The target is the bacterial large ribosomal subunit protein uL13.

Target sequence: MNTYTVKASDIKRDWHVIDASGRVLGEVAAEAAKYLMGKHKPMFCRNLDCGDYVVIINAKKVTVTGNKLDQKIYYRHSGFPGGFRQEKLGDLLKTKPLFVIEHAVKGMIPRNTLGAQILAKLKVYEGEEHPHASQTGEVSKES

Starting minibinder: PSELAEIYMMIFDEVMLYLLERMPKKEVKRYARIFYENNVDELEKEEDRRIFYQHFLDFLKYVDNYPQ

The predicted pose of the binder on its target:
Amino acid sequence: MNTYTVKASDIKRDWHVIDASGRVLGEVAAEAAKYLMGKHKPMFCRNLDCGDYVVIINAKKVTVTGNKLDQKIYYRHSGFPGGFRQEKLGDLLKTKPLFVIEHAVKGMIPRNTLGAQILAKLKVYEGEEHPHASQTGEVSKES
Amino acid sequence: PSELAEIYMMIFDEVMLYLLERMPKKEVKRYARIFYENNVDELEKEEDRRIFYQHFLDFLKYVDNYPQ
């Protein structure tokens, strides 16, 4: 009876810590999305979230790229003054780093029912400290 | 545009330009659409939604012409 369905209890979920310090926002978001979606795993269960938990630390220390050339091309086509967006993003990271990183990751995950479950496993923190150390030792089980 | 709309466009640009250097144009366009669709409804003013939509379209045109 119970041998013909894959159950959530059969899915092993690891916890990954991503230190955002000195890393580019797009790099951090892409790595987080990969783990959250389970793209690093060889097996997918049909219609099941097989992704892992992701803890991002030092969110306010993430960097933005210094390369602004492509943004200037946008603004010529759109008519917007665009020269300051990279600098404004840097300032925004000082005040709302969690919002920035969460939305960068959110933008990489398809909007559907699984997407909401996937994003619920993302935890973002401004500094080095986070409350999941006991959960990584308590929740994570060696297989 | 409102502050929220500018924030979404700033985050959009930073992530999408990073991806453009690392994956095929087709995949970048797919992620750009996902990002747009995930965030556009958070903008309450129609002017902001129009500005964000145009920004998304301008990025798609930029990708078409991007040398790889």

All structures and binding effects below are computed, and none has been measured.

## Step 1: R30N

R30N seems not to matter for predicted binding. In the binder's second helix, R30 only grazes target P110, and asparagine finds no steady partner. There was probably little to lose, and the starting design remains the parent sequence.

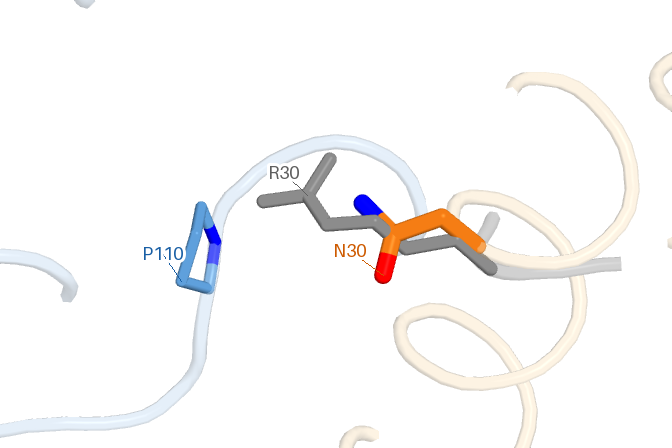
R30N near target P110, with the old side chain gray, the new one orange and target residues blue. In every panel, a dashed line is a polar contact in that particular model; the discussion ignores those that don't recur across predictions.

## Step 2: E14Q + D58N

The E14Q + D58N mutant looks like an improvement in predicted binding. In helix 1, E14 lies against target L25, V64 and T65, hydrogen bonding to the backbone and side chain of T65. Q14 keeps the packing and the backbone bond, and also reaches L89. In helix 3, D58 brushes target Y74 and H77, while N58 brushes only H77.

A neutral amide should cost less to bury among hydrophobic residues than a carboxylate, but the replacements come together, so neither can claim the gain alone. Both enter the parent sequence.

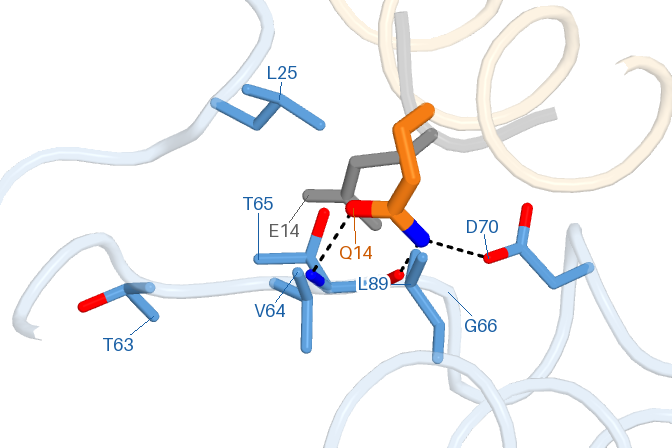
E14Q among target L25, V64, T65 and L89.

## Step 3: E6G

With E6G in place, the target is predicted to be engaged as well as by the parent sequence. E6, early in helix 1, touches target F80 and forms a salt bridge with K88, and glycine gives up both. Perhaps water competes well enough for these charges that pairing them adds little. E6 stays.

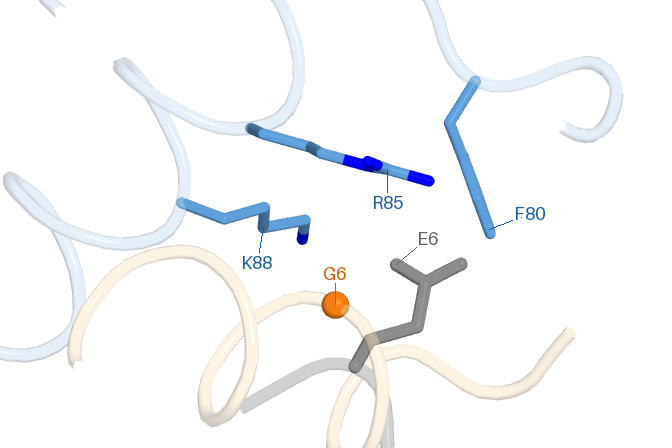
E6G beside target F80, R85 and K88.

## Step 4: Q14S

Q14S likely makes a poorer binder than the parent sequence, going by the model. Glutamine fits among target L25, V64, T65 and L89 and bonds to the T65 backbone. Serine loses that bond and only skims L25, G26 and V64. Being neutral and polar appears insufficient without the length to reach into the site, and Q14 is retained.

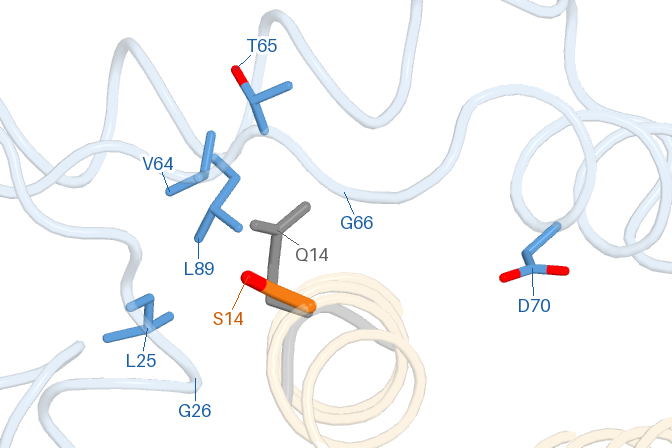
Q14S with target L25, G26, V64, T65 and L89.

## Step 5: F59N

F59N is predicted to be detrimental to binding. In helix 3, F59 rests against target I73, whereas asparagine makes no lasting contact. Removing the ring probably costs hydrophobic burial, and it might also loosen the binder's own helix packing. The parent sequence keeps F59.

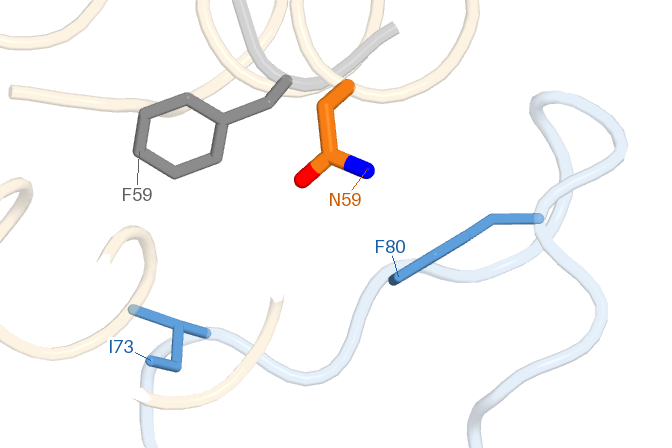
F59N near target I73 and F80.

## Step 6: Y36F

Introduce Y36F and you get no shift in predicted binding. Neither ring at this helix 2 position has a steady target contact, so the hydroxyl seems dispensable. New hydrogen bonds appear elsewhere, including binder D13 to target Y75, without a net benefit. Y36 stays.

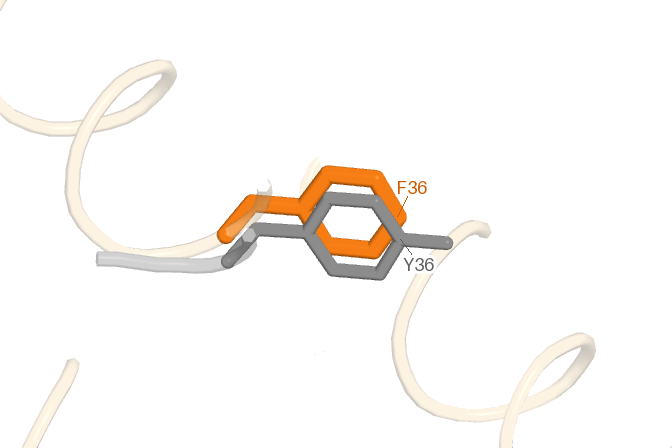
Y36F, with no target residue close enough to be drawn.

## Step 7: I11T

I11T seems to hurt modelled binding. From helix 1, I11 nestles against target V100, H103 and A104. Threonine still meets V100 and A104 but loses H103, and binder Y8 slips off target F99. A smaller side chain with a hydroxyl is plausibly a poor fit for this largely nonpolar patch. A new salt bridge from binder E3 to target K96 does not compensate, and I11 is kept.

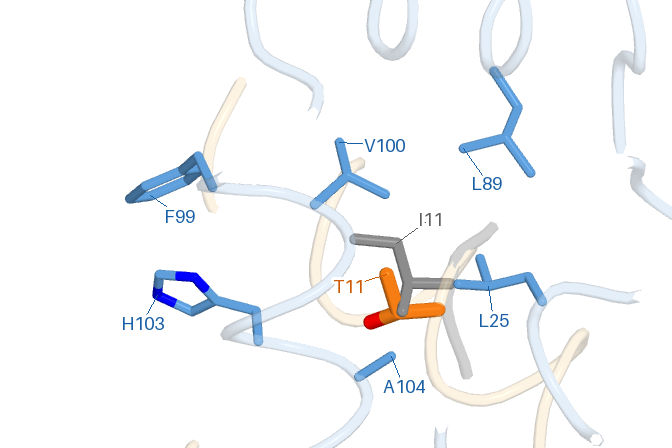
I11T facing target V100, H103 and A104.

## Step 8: F35L

Honestly, F35L looks like a step backward in the prediction. Both residues at this helix 2 position lie against target G107 and share a backbone-to-backbone hydrogen bond with it, so the contacts don't explain the loss. One possibility is that a flat ring covers the surface exposed by glycine better than a branched chain does. F35 remains.

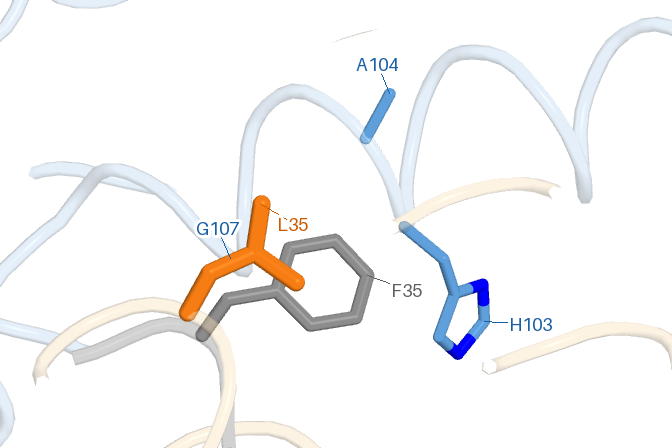
F35L next to target H103, A104 and G107.

## Step 9: I7V

With I7V, the modelled binder holds the target about as well as the parent sequence does. Isoleucine and valine both contact target L92 and F99 from helix 1. Valine is smaller but still hydrophobic, which apparently suffices here. The replacement is not carried forward.

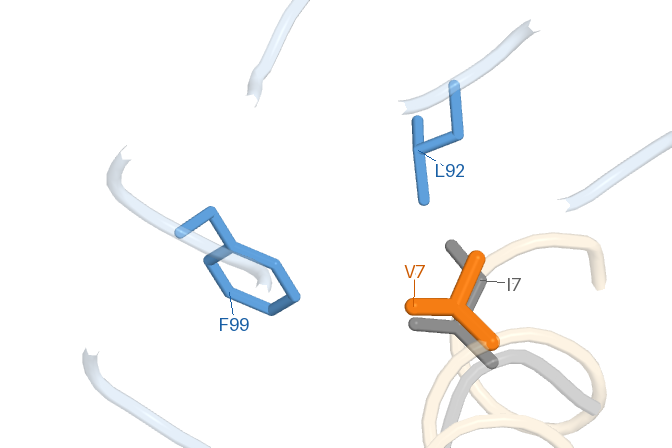
I7V against target L92 and F99.

## Step 10: I11M + I34K

I11M + I34K gives a binder expected to be on par with the parent sequence. M11 preserves the contacts with target V100, H103 and A104 and extends to L25. In helix 2, I34 touches target M108 and P110, but lysine holds neither. Binder Y8 also loses target F99 and H103.

Methionine may suit the patch because, unlike threonine, it stays nonpolar. Still, the replacements could each be harmless or could cancel out, and neither is adopted.

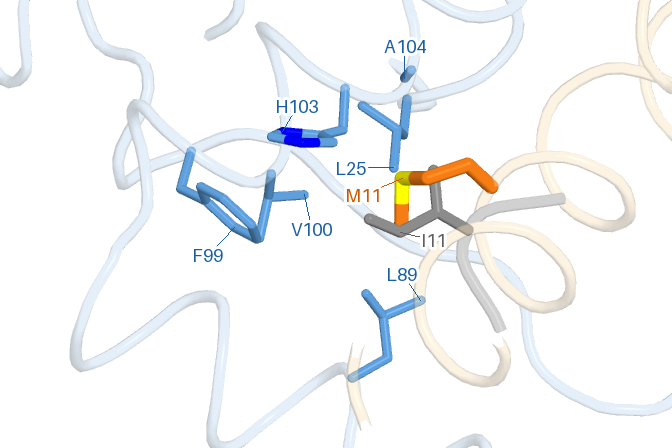
I11M among target L25, V100, H103 and A104.

## Step 11: N38S

N38S is likely beneficial for binding, according to the prediction. In helix 2, N38 hydrogen bonds to the target backbone at K106, I109 and R111. Serine keeps the I109 bond, sits against K106 and bonds to it through its own backbone, while the R111 bond disappears.

Counting hydrogen bonds would mislead here. The smaller side chain may simply let the helix settle more comfortably beside the target loop. S38 joins the parent sequence.

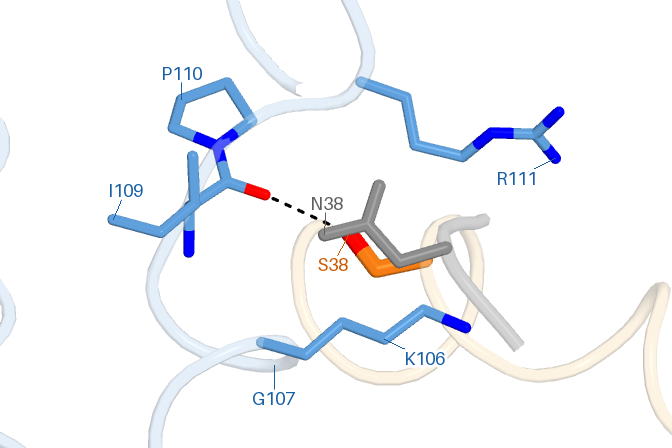
N38S alongside target K106, I109 and R111.

## Step 12: P1Y + F35N

Introduce P1Y + F35N and predicted binding declines. At the binder's N terminus, tyrosine touches target F80 just as proline does. N35 likewise retains the G107 contact and backbone bond, so the contacts offer no explanation. Losing the F35 ring is a reasonable suspect given step 8, although P1Y could contribute. Both are dropped.

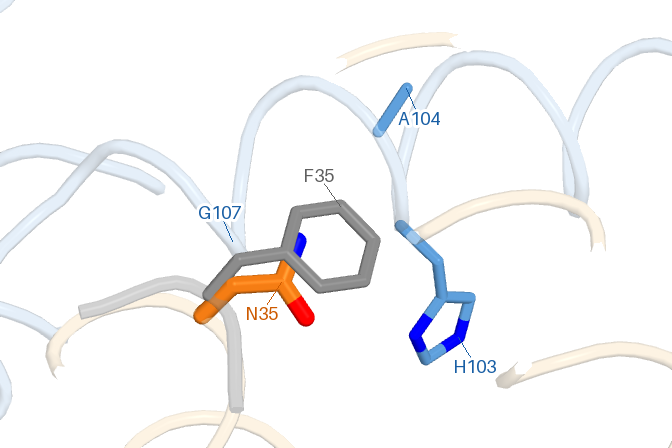
F35N near target H103, A104 and G107.

## Step 13: K61E

K61E seems to make no difference to computed binding. Neither lysine nor glutamate at this helix 3 position has a steady target partner, which probably explains why even a charge reversal is tolerated. K61 stays.

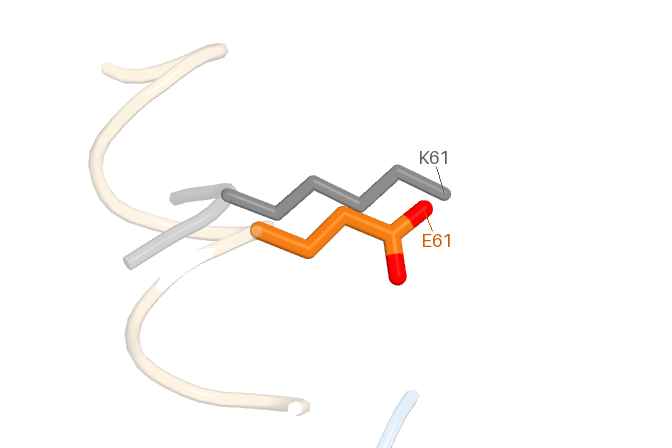
K61E, with no target residue near enough to appear.

## Step 14: H55F

The H55F mutant looks like a wash for predicted binding. In helix 3, H55 leans on target Y74. Phenylalanine keeps that contact and adds S78, while binder L17 loses target L69. Either ring seems adequate beside the tyrosine, and the parent sequence is unchanged.

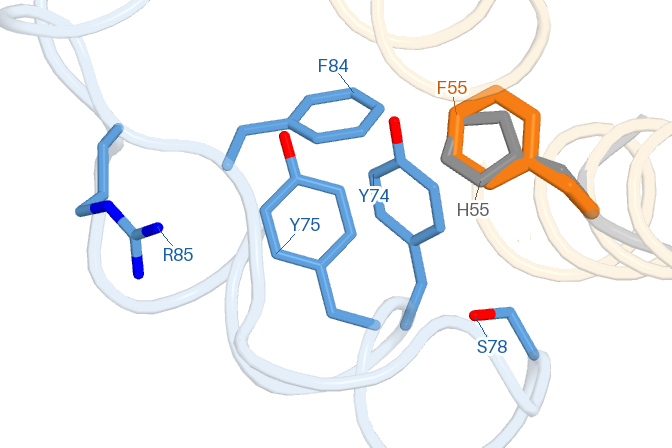
H55F beside target Y74 and S78.

## Step 15: Y18D

With Y18D in place, modelled binding matches that of the parent sequence. In helix 1, Y18 covers target G26 and E27. Aspartate instead touches V24 and G26 and hydrogen bonds to the backbone of L25 and G26, a natural role for a carboxylate near the start of a helix.

Meanwhile, binder I11 loses target V100, V15 loses M108, and Q14 loses a bond to the T65 side chain that is present in the parent's model. Gains and losses may balance, and Y18 is kept.

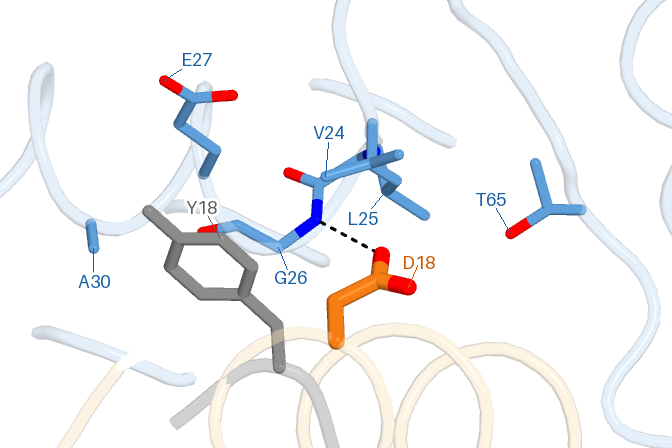
Y18D with target V24, L25, G26 and E27.

## Step 16: N39H

N39H is expected to bind better than the parent sequence. In helix 2, N39 makes only glancing contact with target H103, K106 and G107. Histidine lies against H103 and K106 and hydrogen bonds to H103. The larger ring probably bridges a gap, supplying both surface and a polar partner. The gain comes even though binder S38 loses its bond to target I109, and H39 is carried forward.

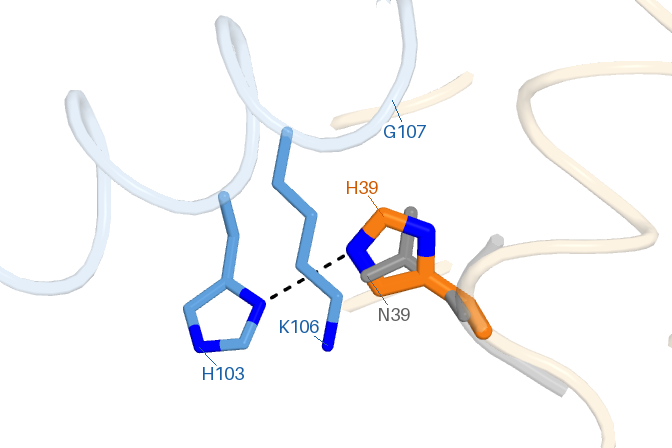
N39H facing target H103, K106 and G107.

## Step 17: R30K

R30K is predicted to be neutral for binding. In the current parent sequence, binder R30 sits close to target K39 and R46, which are also positive. Lysine keeps the charge but has no steady contact. Together with step 1, this suggests the position contributes little, and R30 stays.

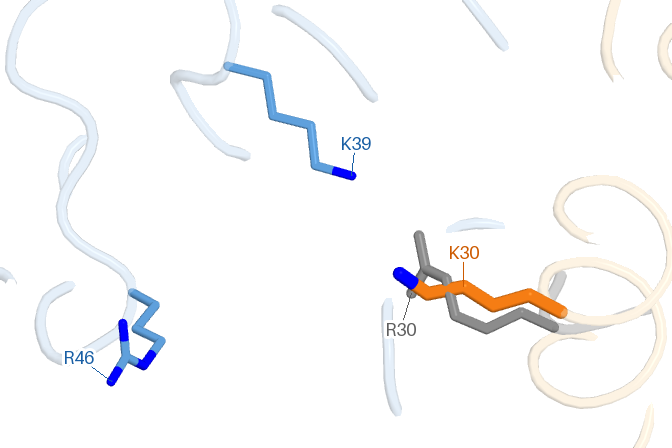
R30K near target K39 and R46.

## What the target wants

The best design combines E14Q + D58N + N38S + N39H. It is predicted to bind far better than the start, with a confidently modelled interface.

Final sequence: PSELAEIYMMIFDQVMLYLLERMPKKEVKRYARIFYESHVDELEKEEDRRIFYQHFLNFLKYVDNYPQ

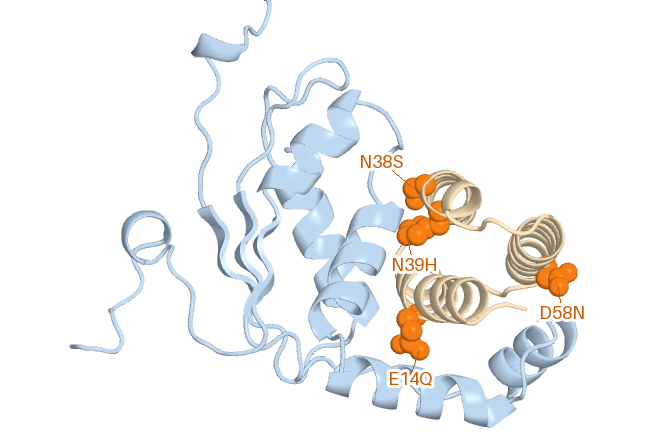
The final complex, with the target pale blue, the binder pale orange and side chains that differ from the start as orange spheres.

In binder helix 1, the predictions favor a sizeable hydrophobic side chain at position 11, against target V100, H103 and A104. Position 14 needs enough length to reach target L25, V64, L89 and the T65 backbone, and glutamine serves well. Isoleucine and valine both work at position 7. Binder Y8, M10 and V15 extend the packing, though none was varied.

In helix 2, they favor phenylalanine at 35 over target G107, a small serine at 38, and histidine at 39 to meet target H103 and K106. In helix 3, they favor keeping F59, which lies near target I73 and Y74.

The replacements to avoid, on these predictions, are smaller polar residues at binder positions 11, 14 and 59, and loss of the ring at 35. Positions 6, 18, 30, 36, 55 and 61 tolerate the changes tried. Overall, a close fit appears to matter more to this target than an extra salt bridge or hydrogen bond.